The target is an exosome protein from Thermofilum.

Target sequence: MSRGRRVVEERPKTLWSSSTATRVELSCSAHATEDEGKVLTALLNIIPESLREQYASAVETTRTMGYHGNPITIYRLVVEGPDANEIFKHIALSLGEEDRKYIESTLSSRLERCRLYIRVSKQWAYLRRLKVYEGDDVIRIVFTLRRGRVA

Starting minibinder sequence: GKEKEEEFLNEILKAVEKGKPIQYLFGLINKAFPYIFEDDLINFLKRLRKEGKISKKQLKELIEEVRLLGYWYFGKPI

Co-folded model of the target and the binder:
């Protein structure tokens, strides 16, 4: 079919160019040894600056006790609709080439059905840089992607 | 303690020897940081470079990570 050929041939298929996000969940923890304000700022720095004021009041805060009774503050933000896709595009543009390739090369462990899981540094996010980390003490980013041509 | 320090350093060494990507090493540095003096961790990374186990670029990036954690937890200049 000639019409499909024109679309496919113009751009290589990638996760970032062939997917649309309909929802994103951001979450992270602030441990007793950390500055809660810095952690919250790090979380909000994940989204485009133009959206931060709008969504700052939507951040859910849960205070709980970890193992051995250490206090933990959990921040969670859920964004749905077109703004979730704006965040997805923002992250795609903000990732360094090495991190982008790393996510693409490990996609089988990050993409489950329609959900894409990304982990980034709290500390670098505070400085407005996206750096992919593996580990538990991270900002967790979970996109819900519209079904499409993801190879 | 000293036993925890040795465990974290050994975990980093094993990951390096297995050729784990830098993103994995960053996670290990983050996990190890509360248990190891900053200078000792930096000296360990420099030893890995001297032994040819990490690249010059990786050393620079890992030291940046250690310095940032010093700022994050203790307010040290970066």
């Amino acid at each position: 079919m000639s019409r499909g050929r024109r679309v496919v041939e113009e751009r290589p298929k990638t996760l970032w160019s062939s997917s649309t996000a309909t929802r994103v969940e951001l979450s992270c923890s602030a441990h007793a040894t950390e500055d809660e304000g810095k952690v919250l700022t790090a979380l909000l720095n994940i989204i485009p600056e133009s959206l931060r004021e709008q969504y700052a009041s939507a951040v859910e805060t849960t205070r709980t006790m970890g193992y051995h009774g250490n206090p933990i503050t959990i921040y969670r933000l859920v964004v749905e609709g077109p703004d979730a896709n704006e965040i997805f595009k923002h992250i795609a543009l903000s990732l360094g080439e090495e991190d982008r390739k790393y996510i693409e090369s490990t996609l089988s462990s990050r993409l489950e059905r329609c959900r894409l899981y990304i982990r980034v540094s709290k500390q670098w996010a505070y400085l407005r840089r996206l750096k992919v980390y593996e580990g538990d003490d991270v900002i967790r980013i979970v996109f819900t992607l519209r079904r499409g041509r993801v190879a | 303690g000293k036993e925890k320090e040795e465990e974290f350093l050994n975990e980093i060494l094993k990951a390096v020897e297995k050729g784990k990507p830098i993103q994995y090493l960053f996670g290990l540095i983050n996990k190890a940081f509360p248990y190891i003096f900053e200078d000792d961790l930096i000296n360990f990374l420099k030893r890995l470079r001297k032994e040819g186990k990490i690249s010059k670029k990786q050393l620079k990036e890992l030291i940046e990570e250690v310095r940032l954690l010093g700022y994050w937890y203790f307010g040290k200049p970066i």

All structures and binding effects described here come from computation, and none is an experimental result.

## Variant 1

Phe26→Tyr and Glu65→Asp in the binder were together predicted to strengthen binding. Tyr26, in helix 2, still lay against target Tyr133 but lost contact with Lys131. Asp65, in helix 4, kept glutamate's hydrogen bonds to target Trp124 and Tyr133, perhaps with less flexibility to give up on binding. Binder Asn30 also switched its hydrogen bond from target Gln123 to the Asp137 backbone. Neither substitution could be credited alone, and both went into the template, the design on which subsequent variants were built.

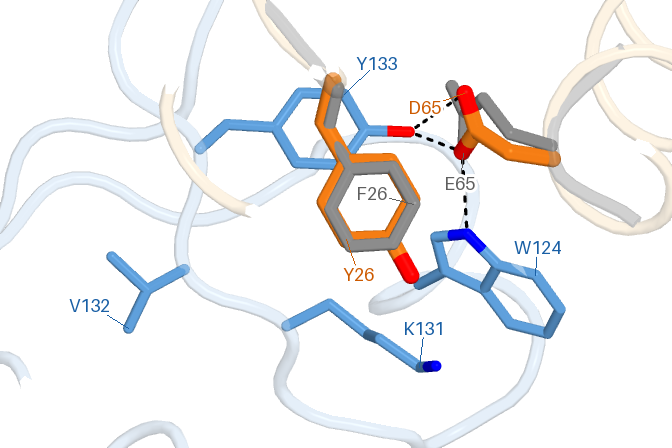
Glu65→Asp and Phe26→Tyr near target Trp124, Lys131 and Tyr133, with old side chains in gray, new ones in orange and target residues in blue. The close-ups each come from a single predicted structure, whose polar contacts are dashed; the text follows the consensus of the predictions, so the two can differ.

## Variant 2

Ile22→Val with Leu68→Phe was expected to hurt binding badly. Binder position 22 lost only a marginal contact with target Glu98. Phe68, in helix 4, touched the same target residues as leucine: Gln123, Trp124 and Leu127. The contacts did not explain so large a drop, though the ring may have been too bulky for this site.

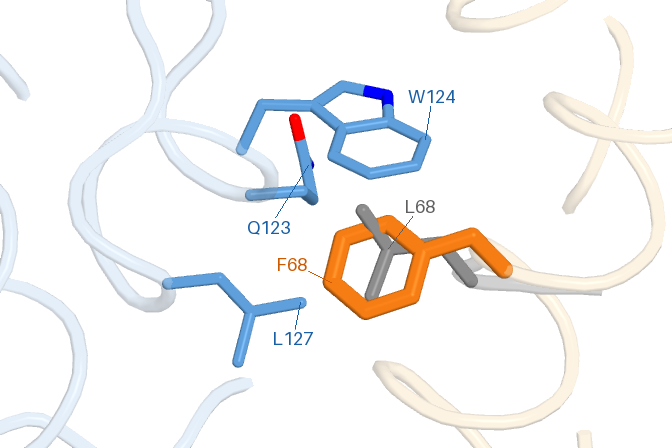
Leu68→Phe beside target Gln123, Trp124 and Leu127.

## Variant 3

Combining Gln23→Lys with Asp65→Glu was predicted to weaken binding greatly. In helix 2, binder Gln23 had hydrogen-bonded to target Asp99, rested against Tyr102 and Val132, and made a backbone-to-backbone hydrogen bond with Glu134. Lysine turned the Asp99 contact into a salt bridge and kept the rest, while Glu65 retained its partners.

Elsewhere, binder Pro21 left target Tyr102, Asn30 left target Tyr133 and Asp137, and the backbones of binder Tyr71 and Trp72 bonded to target Lys38. The longer side chains may have shifted the binder at a cost that the salt bridge could not repay.

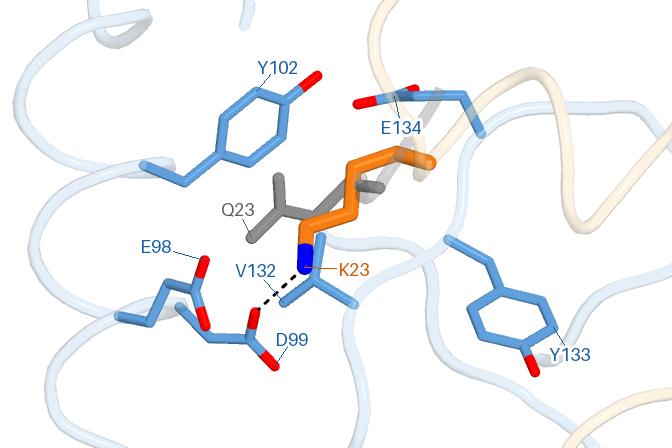
Gln23→Lys among target Asp99, Tyr102, Val132 and Glu134.

## Variant 4

Gln23→Ile and Lys57→Arg were expected to hurt considerably. Binder Arg57 preserved the salt bridge to target Glu98. Ile23 made packing contacts with target Tyr102, Val132, Tyr133 and Glu134, but the hydrogen bonds to Asp99 and the Glu134 backbone disappeared, as did binder Asn30's bond to target Asp137. Hydrophobic packing was apparently a poor replacement for glutamine's polar contacts.

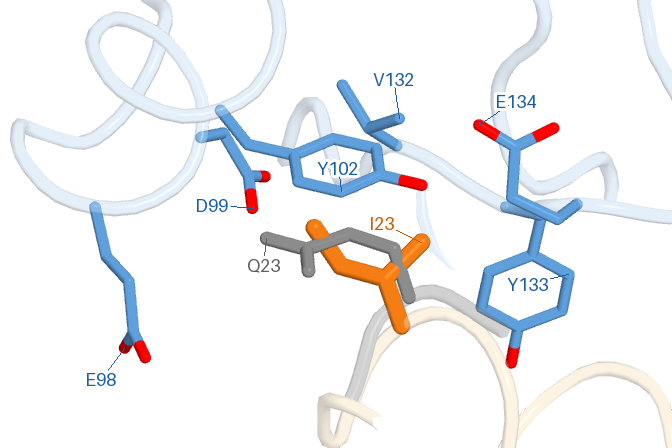
Gln23→Ile near target Asp99, Tyr102, Val132, Tyr133 and Glu134.

## Variant 5

With Gln23→Ala and Tyr26→Met, the binder was predicted to bind more weakly. Ala23 kept the packing against target Tyr102 and Val132 and the backbone bond to Glu134, but had no way to hydrogen-bond to Asp99. Met26 still touched target Tyr133, now without an aromatic ring. Either loss could have contributed, and the surviving backbone bond may explain why the penalty was milder than with Ile23.

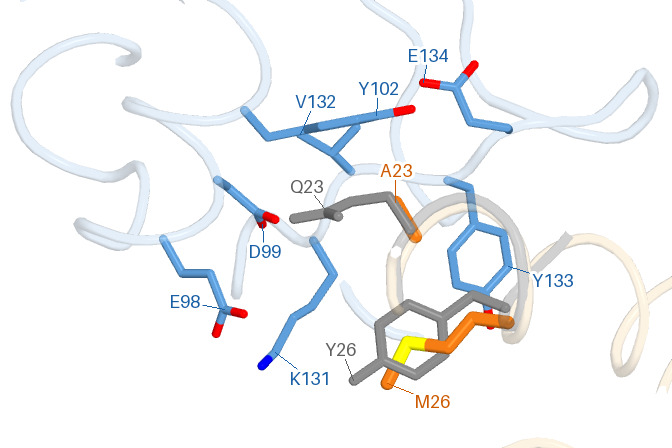
Gln23→Ala and Tyr26→Met with target Asp99, Tyr102, Val132, Tyr133 and Glu134.

## Variant 6

Asp65→Leu plus Tyr71→Val was predicted to weaken binding sharply. Leu65 stayed against target Tyr133 but could not accept hydrogen bonds from it or from Trp124. Farther along helix 4, Val71 gave up tyrosine's packing on target Tyr126 and made a backbone bond to Lys38. Binder Ile78 picked up Tyr126, while Asn30 lost its bond to target Asp137. Removing both a polar anchor and an aromatic contact probably accounted for the drop.

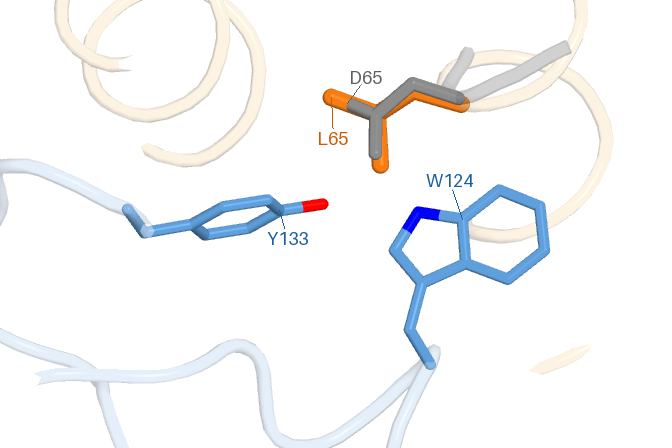
Asp65→Leu next to target Trp124 and Tyr133.

## Variant 7

The pair Gln23→Ser and Tyr26→Asp was expected to hurt a great deal. Of glutamine's partners on the target, the short Ser23 retained only Val132. Asp26 still touched target Tyr133, but offered a small charged group in place of a broad ring. Binder Asn30 lost target Asp137, and the backbone at binder positions 71, 72 and 75 bonded to target Lys38, suggesting a shift as helix 2 lost its grip.

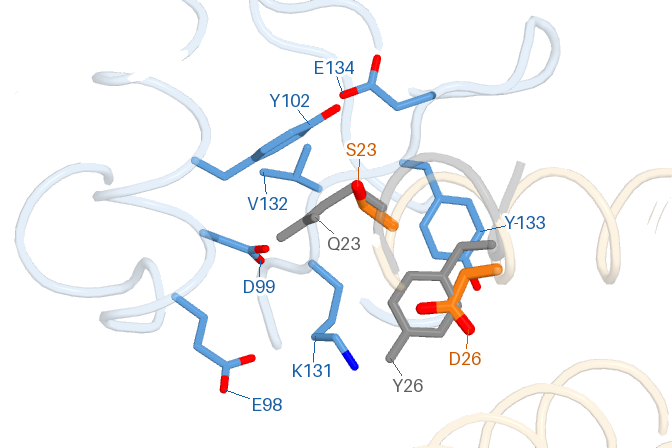
Gln23→Ser and Tyr26→Asp near target Asp99, Tyr102, Val132 and Tyr133.

## Variant 8

Pro21→Leu together with Leu68→His was predicted to weaken binding severely. In the template, the binder's loop residue Pro21 lay on target Tyr102, and Leu68 on target Gln123, Trp124 and Leu127. The variant could not be placed reliably on the target, so its contacts were unknown. A polar ring on a largely hydrophobic patch was a plausible cause, as was the loss of proline's rigidity.

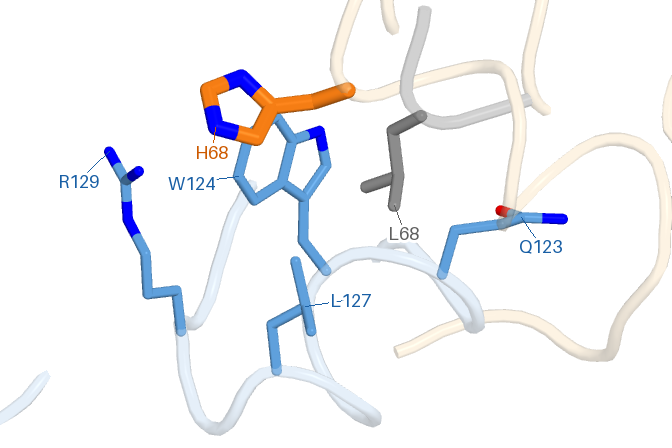
Leu68→His laid onto the template's pose, with target Gln123, Trp124, Leu127 and Arg129.

## Variant 9

Asp65→His and Leu68→Asp were expected to hurt binding heavily. Again, no trustworthy bound arrangement emerged. Histidine may have been unable to reproduce aspartate's hydrogen bonds to target Trp124 and Tyr133. A carboxylate at binder position 68 would also be costly to strip of water against target Trp124 and Leu127.

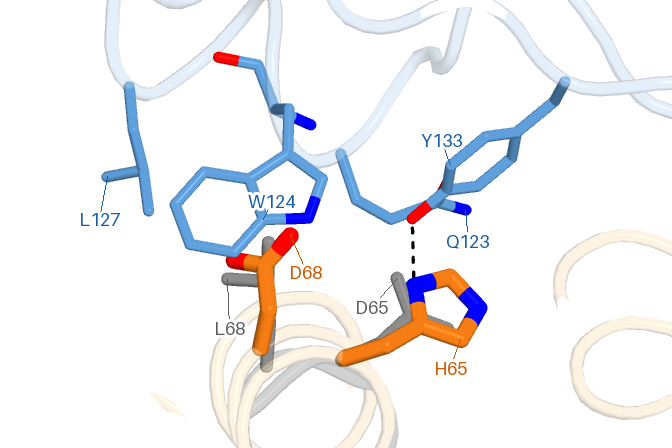
Leu68→Asp and Asp65→His with target Gln123, Trp124, Leu127 and Tyr133.

## Variant 10

Weaker binding was predicted for Tyr24→Arg with Leu69→Asn. In helix 2, Arg24 hydrogen-bonded to the backbone of target Glu134, which tyrosine had only grazed. In helix 4, Asn69 traded leucine's packing against target Gln123 for glancing contacts with Gln123 and Tyr133. Binder Asn30 gained a bond to target Gln123, but the lost packing may have outweighed the new hydrogen bonds.

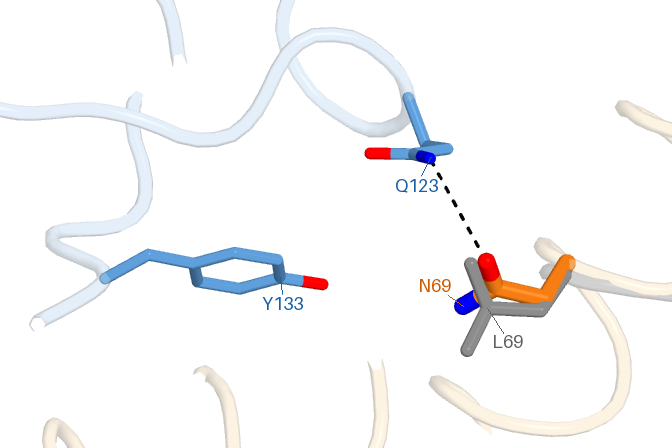
Leu69→Asn near target Gln123 and Tyr133.

## Variant 11

Tyr26→Phe accompanied by Tyr73→Leu was expected to hurt. Phe26 kept the contact with target Tyr133. Binder Tyr73, in helix 4, had rested on the target loop at Thr33 and Glu34, which leucine scarcely reached. That was the clearer structural loss, although removing the hydroxyl at binder position 26 may also have mattered.

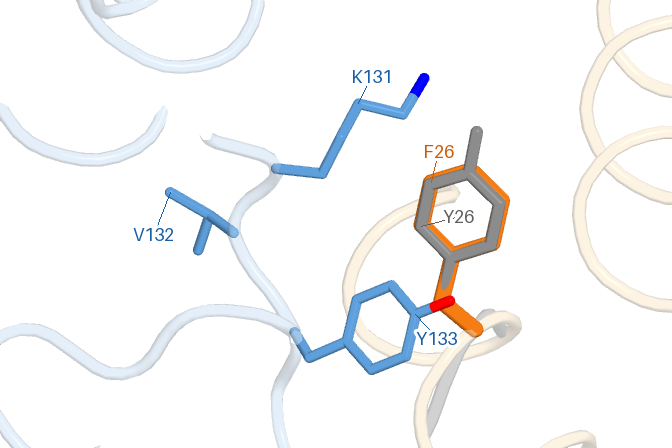
Tyr26→Phe beside target Lys131, Val132 and Tyr133.

## Variant 12

Asn30→Tyr and Leu68→Ile left predicted binding essentially unchanged. Asn30, in helix 2, had touched target Tyr133 and bonded to the Asp137 backbone. Tyr30 packed against both of these and Gln123, with hydrogen bonds to Gln123 and Asp137. Ile68 kept leucine's partners, binder Asp65 gained packing on target Trp124, and binder Tyr73 bonded to target Glu34. The added contacts brought no clear benefit, so the template was retained.

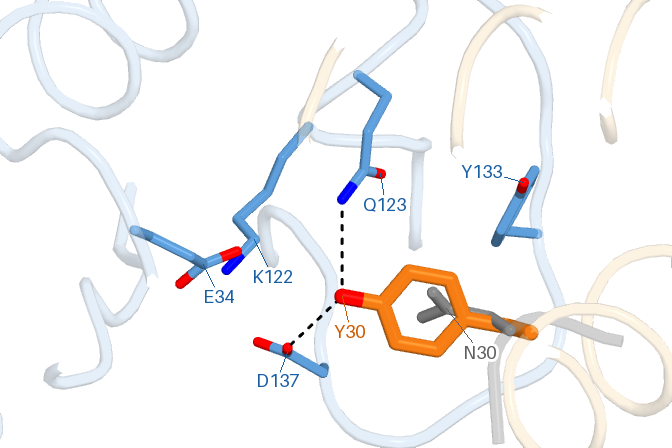
Asn30→Tyr among target Gln123, Tyr133 and Asp137.

## Variant 13

Gly27→His with Leu69→Lys was predicted to weaken binding. His27, in helix 2, packed against target Glu134 and Gly135, where glycine had only brushed Glu134. Lys69 hydrogen-bonded to target Tyr133 but gave up leucine's packing on Gln123, and binder Asn30 lost target Tyr133 and Asp137. As with Asn69, a polar residue seemed a poor exchange for leucine, though histidine may also have crowded the target loop.

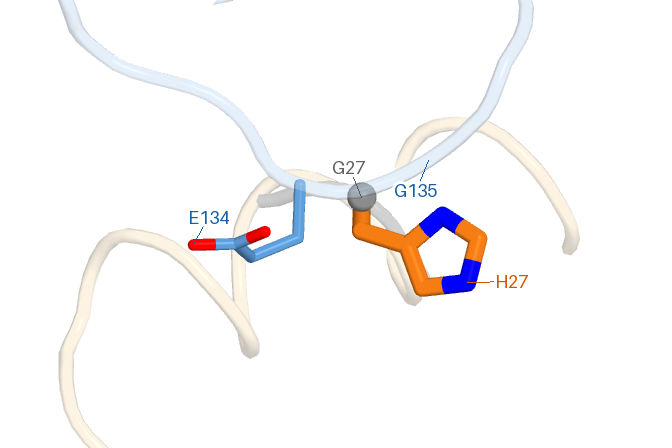
Gly27→His against target Glu134 and Gly135.

## Variant 14

Tyr24→Val and Leu68→Val were together expected to help. Val24 turned a marginal contact with target Glu134 into steady packing. Val68 still reached target Gln123, Trp124 and Leu127, and binder Ile78 gained contact with Leu127. The smaller side chains may have let the surfaces fit more closely, though their separate effects were unresolved. This variant became the template, keeping Tyr26 and Asp65.

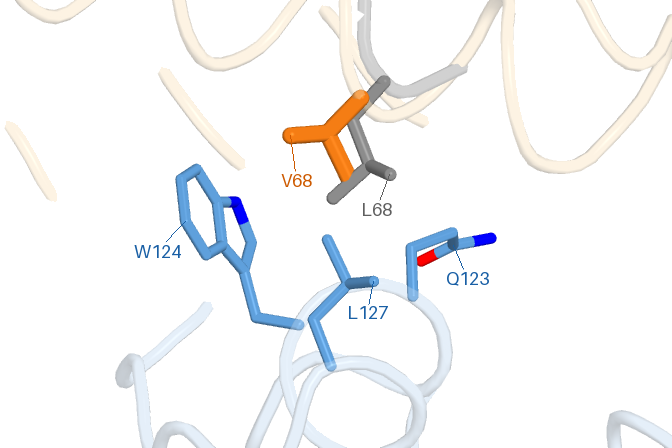
Leu68→Val beside target Gln123, Trp124 and Leu127.

## Variant 15

Phe44→Leu plus Trp72→Tyr made little difference to predicted binding. Binder position 44, in helix 3, had no lasting target contact in either form. Trp72, in helix 4, had hydrogen-bonded to target Glu34 and packed against Glu34, Lys38, Val39, Lys122, Gln123 and Tyr126. Tyrosine kept the hydrogen bond but packed only on Lys38, Gln123 and Tyr126. Its new backbone bond to Lys38, and a bond from binder Tyr73 to target Gln123, may have compensated. Neither substitution was kept.

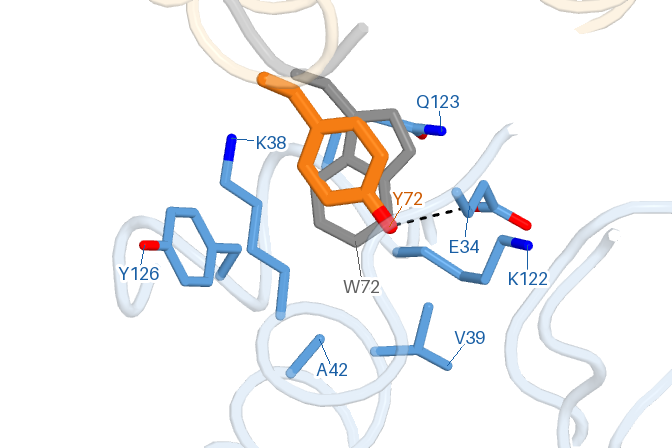
Trp72→Tyr among target Glu34, Lys38, Val39, Lys122, Gln123 and Tyr126.

## Variant 16

Gln23→Lys and Asp65→Glu, this time on the updated template, were predicted to weaken binding greatly. Lys23 formed a salt bridge with target Asp99, and Glu65 added one with target Lys131. Binder Asn30 bonded to target Gln123 but lost Tyr133 and Asp137, while binder Pro21 left target Tyr102. The backbone bonds from binder Tyr71 and Trp72 to target Lys38 also returned. This repeat of variant 3 suggested that overall fit mattered more than extra charge pairs.

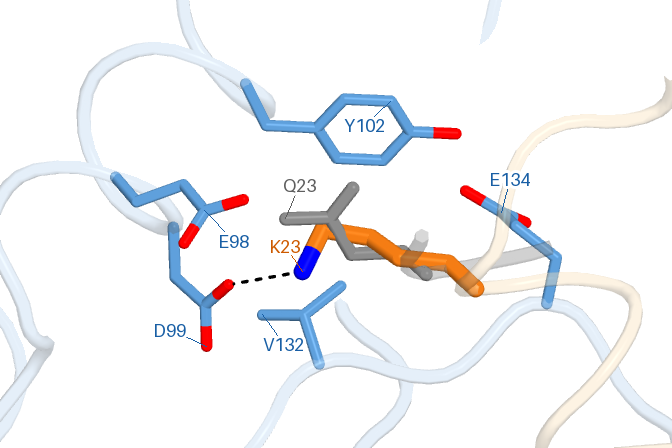
Gln23→Lys near target Asp99, Tyr102, Val132 and Glu134.

## Variant 17

Ile36→Val and Phe37→Ser were expected to be roughly neutral. Both positions lay in a binder loop with no persistent target contact before or after, which probably explained the tolerance. The template stayed as it was.

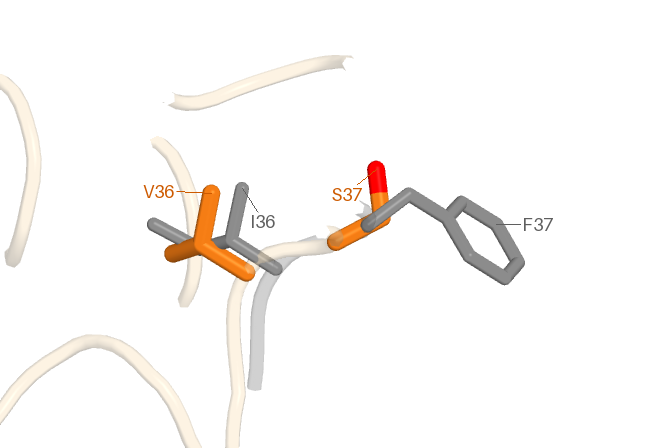
Ile36→Val and Phe37→Ser, with no target residue close enough to be drawn.

## Variant 18

Pairing Ile36→Val with Trp72→Tyr had no appreciable effect on predicted binding. Val36 stayed clear of the target. Tyr72 made the same contacts as in variant 15, including the hydrogen bond to target Glu34, while binder Tyr73 both bonded to and packed against target Gln123. Tyrosine again appeared to be a workable alternative to tryptophan, but the substitutions were not carried forward.

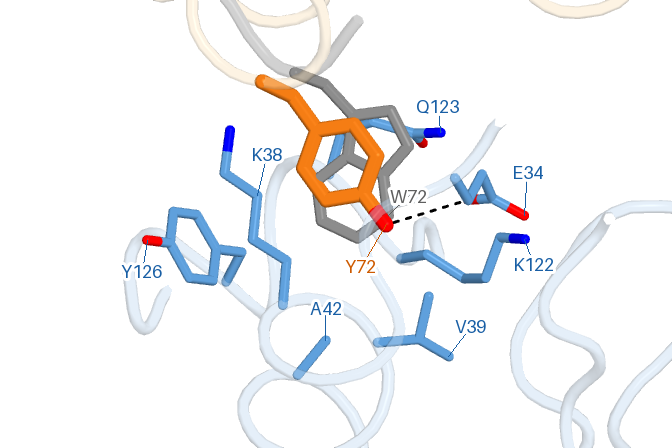
Trp72→Tyr with target Glu34, Lys38, Gln123 and Tyr126.

## What this target wants from a binder

Variant 14 was the best design overall, carrying Tyr24→Val, Phe26→Tyr, Glu65→Asp and Leu68→Val. Its interface was modelled with confidence, and it was predicted to bind more strongly than the starting design.

Final sequence: GKEKEEEFLNEILKAVEKGKPIQVLYGLINKAFPYIFEDDLINFLKRLRKEGKISKKQLKELIEDVRVLGYWYFGKPI

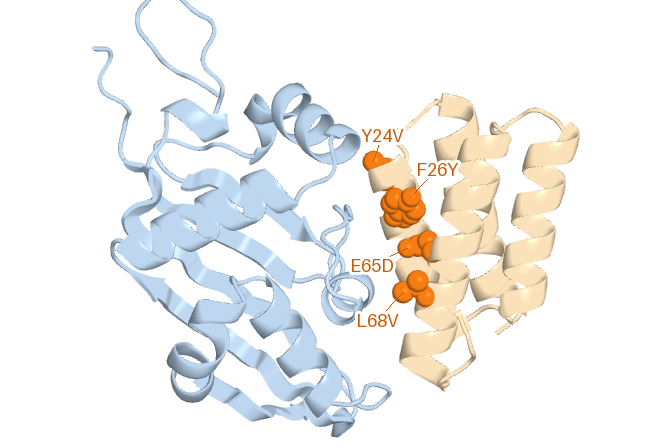
The final complex, with the target in pale blue, the binder in pale orange and the side chains that differ from the start as orange spheres.

Binder helices 2 and 4 carried most of the interface. Since substitutions came in pairs, preferences at single positions remained inferences. In helix 2, the predictions favored Gln23, which linked target Asp99, Tyr102, Val132 and Glu134; every variant replacing it fared worse. They also favored a compact valine at position 24 and tyrosine at 26, against target Tyr133. Position 30 accommodated asparagine or tyrosine near target Asp137.

In helix 4, the predictions favored a short hydrogen-bond acceptor, Asp65, for target Trp124 and Tyr133. Position 68 did best with a small aliphatic side chain against target Gln123, Trp124 and Leu127, and position 69 with leucine against Gln123. Aromatic residues were preferred at 71 for target Tyr126 and at 73 for target Glu34. Position 72 suited a ring able to hydrogen-bond to Glu34, either tryptophan or tyrosine.

The predictions argued against aromatic or charged residues at binder position 68, polar replacements for Leu69, and lengthening positions 23 and 65 together, even when that created salt bridges. Substitutions away from the interface, at binder positions 36, 37 and 44, offered no predicted gain.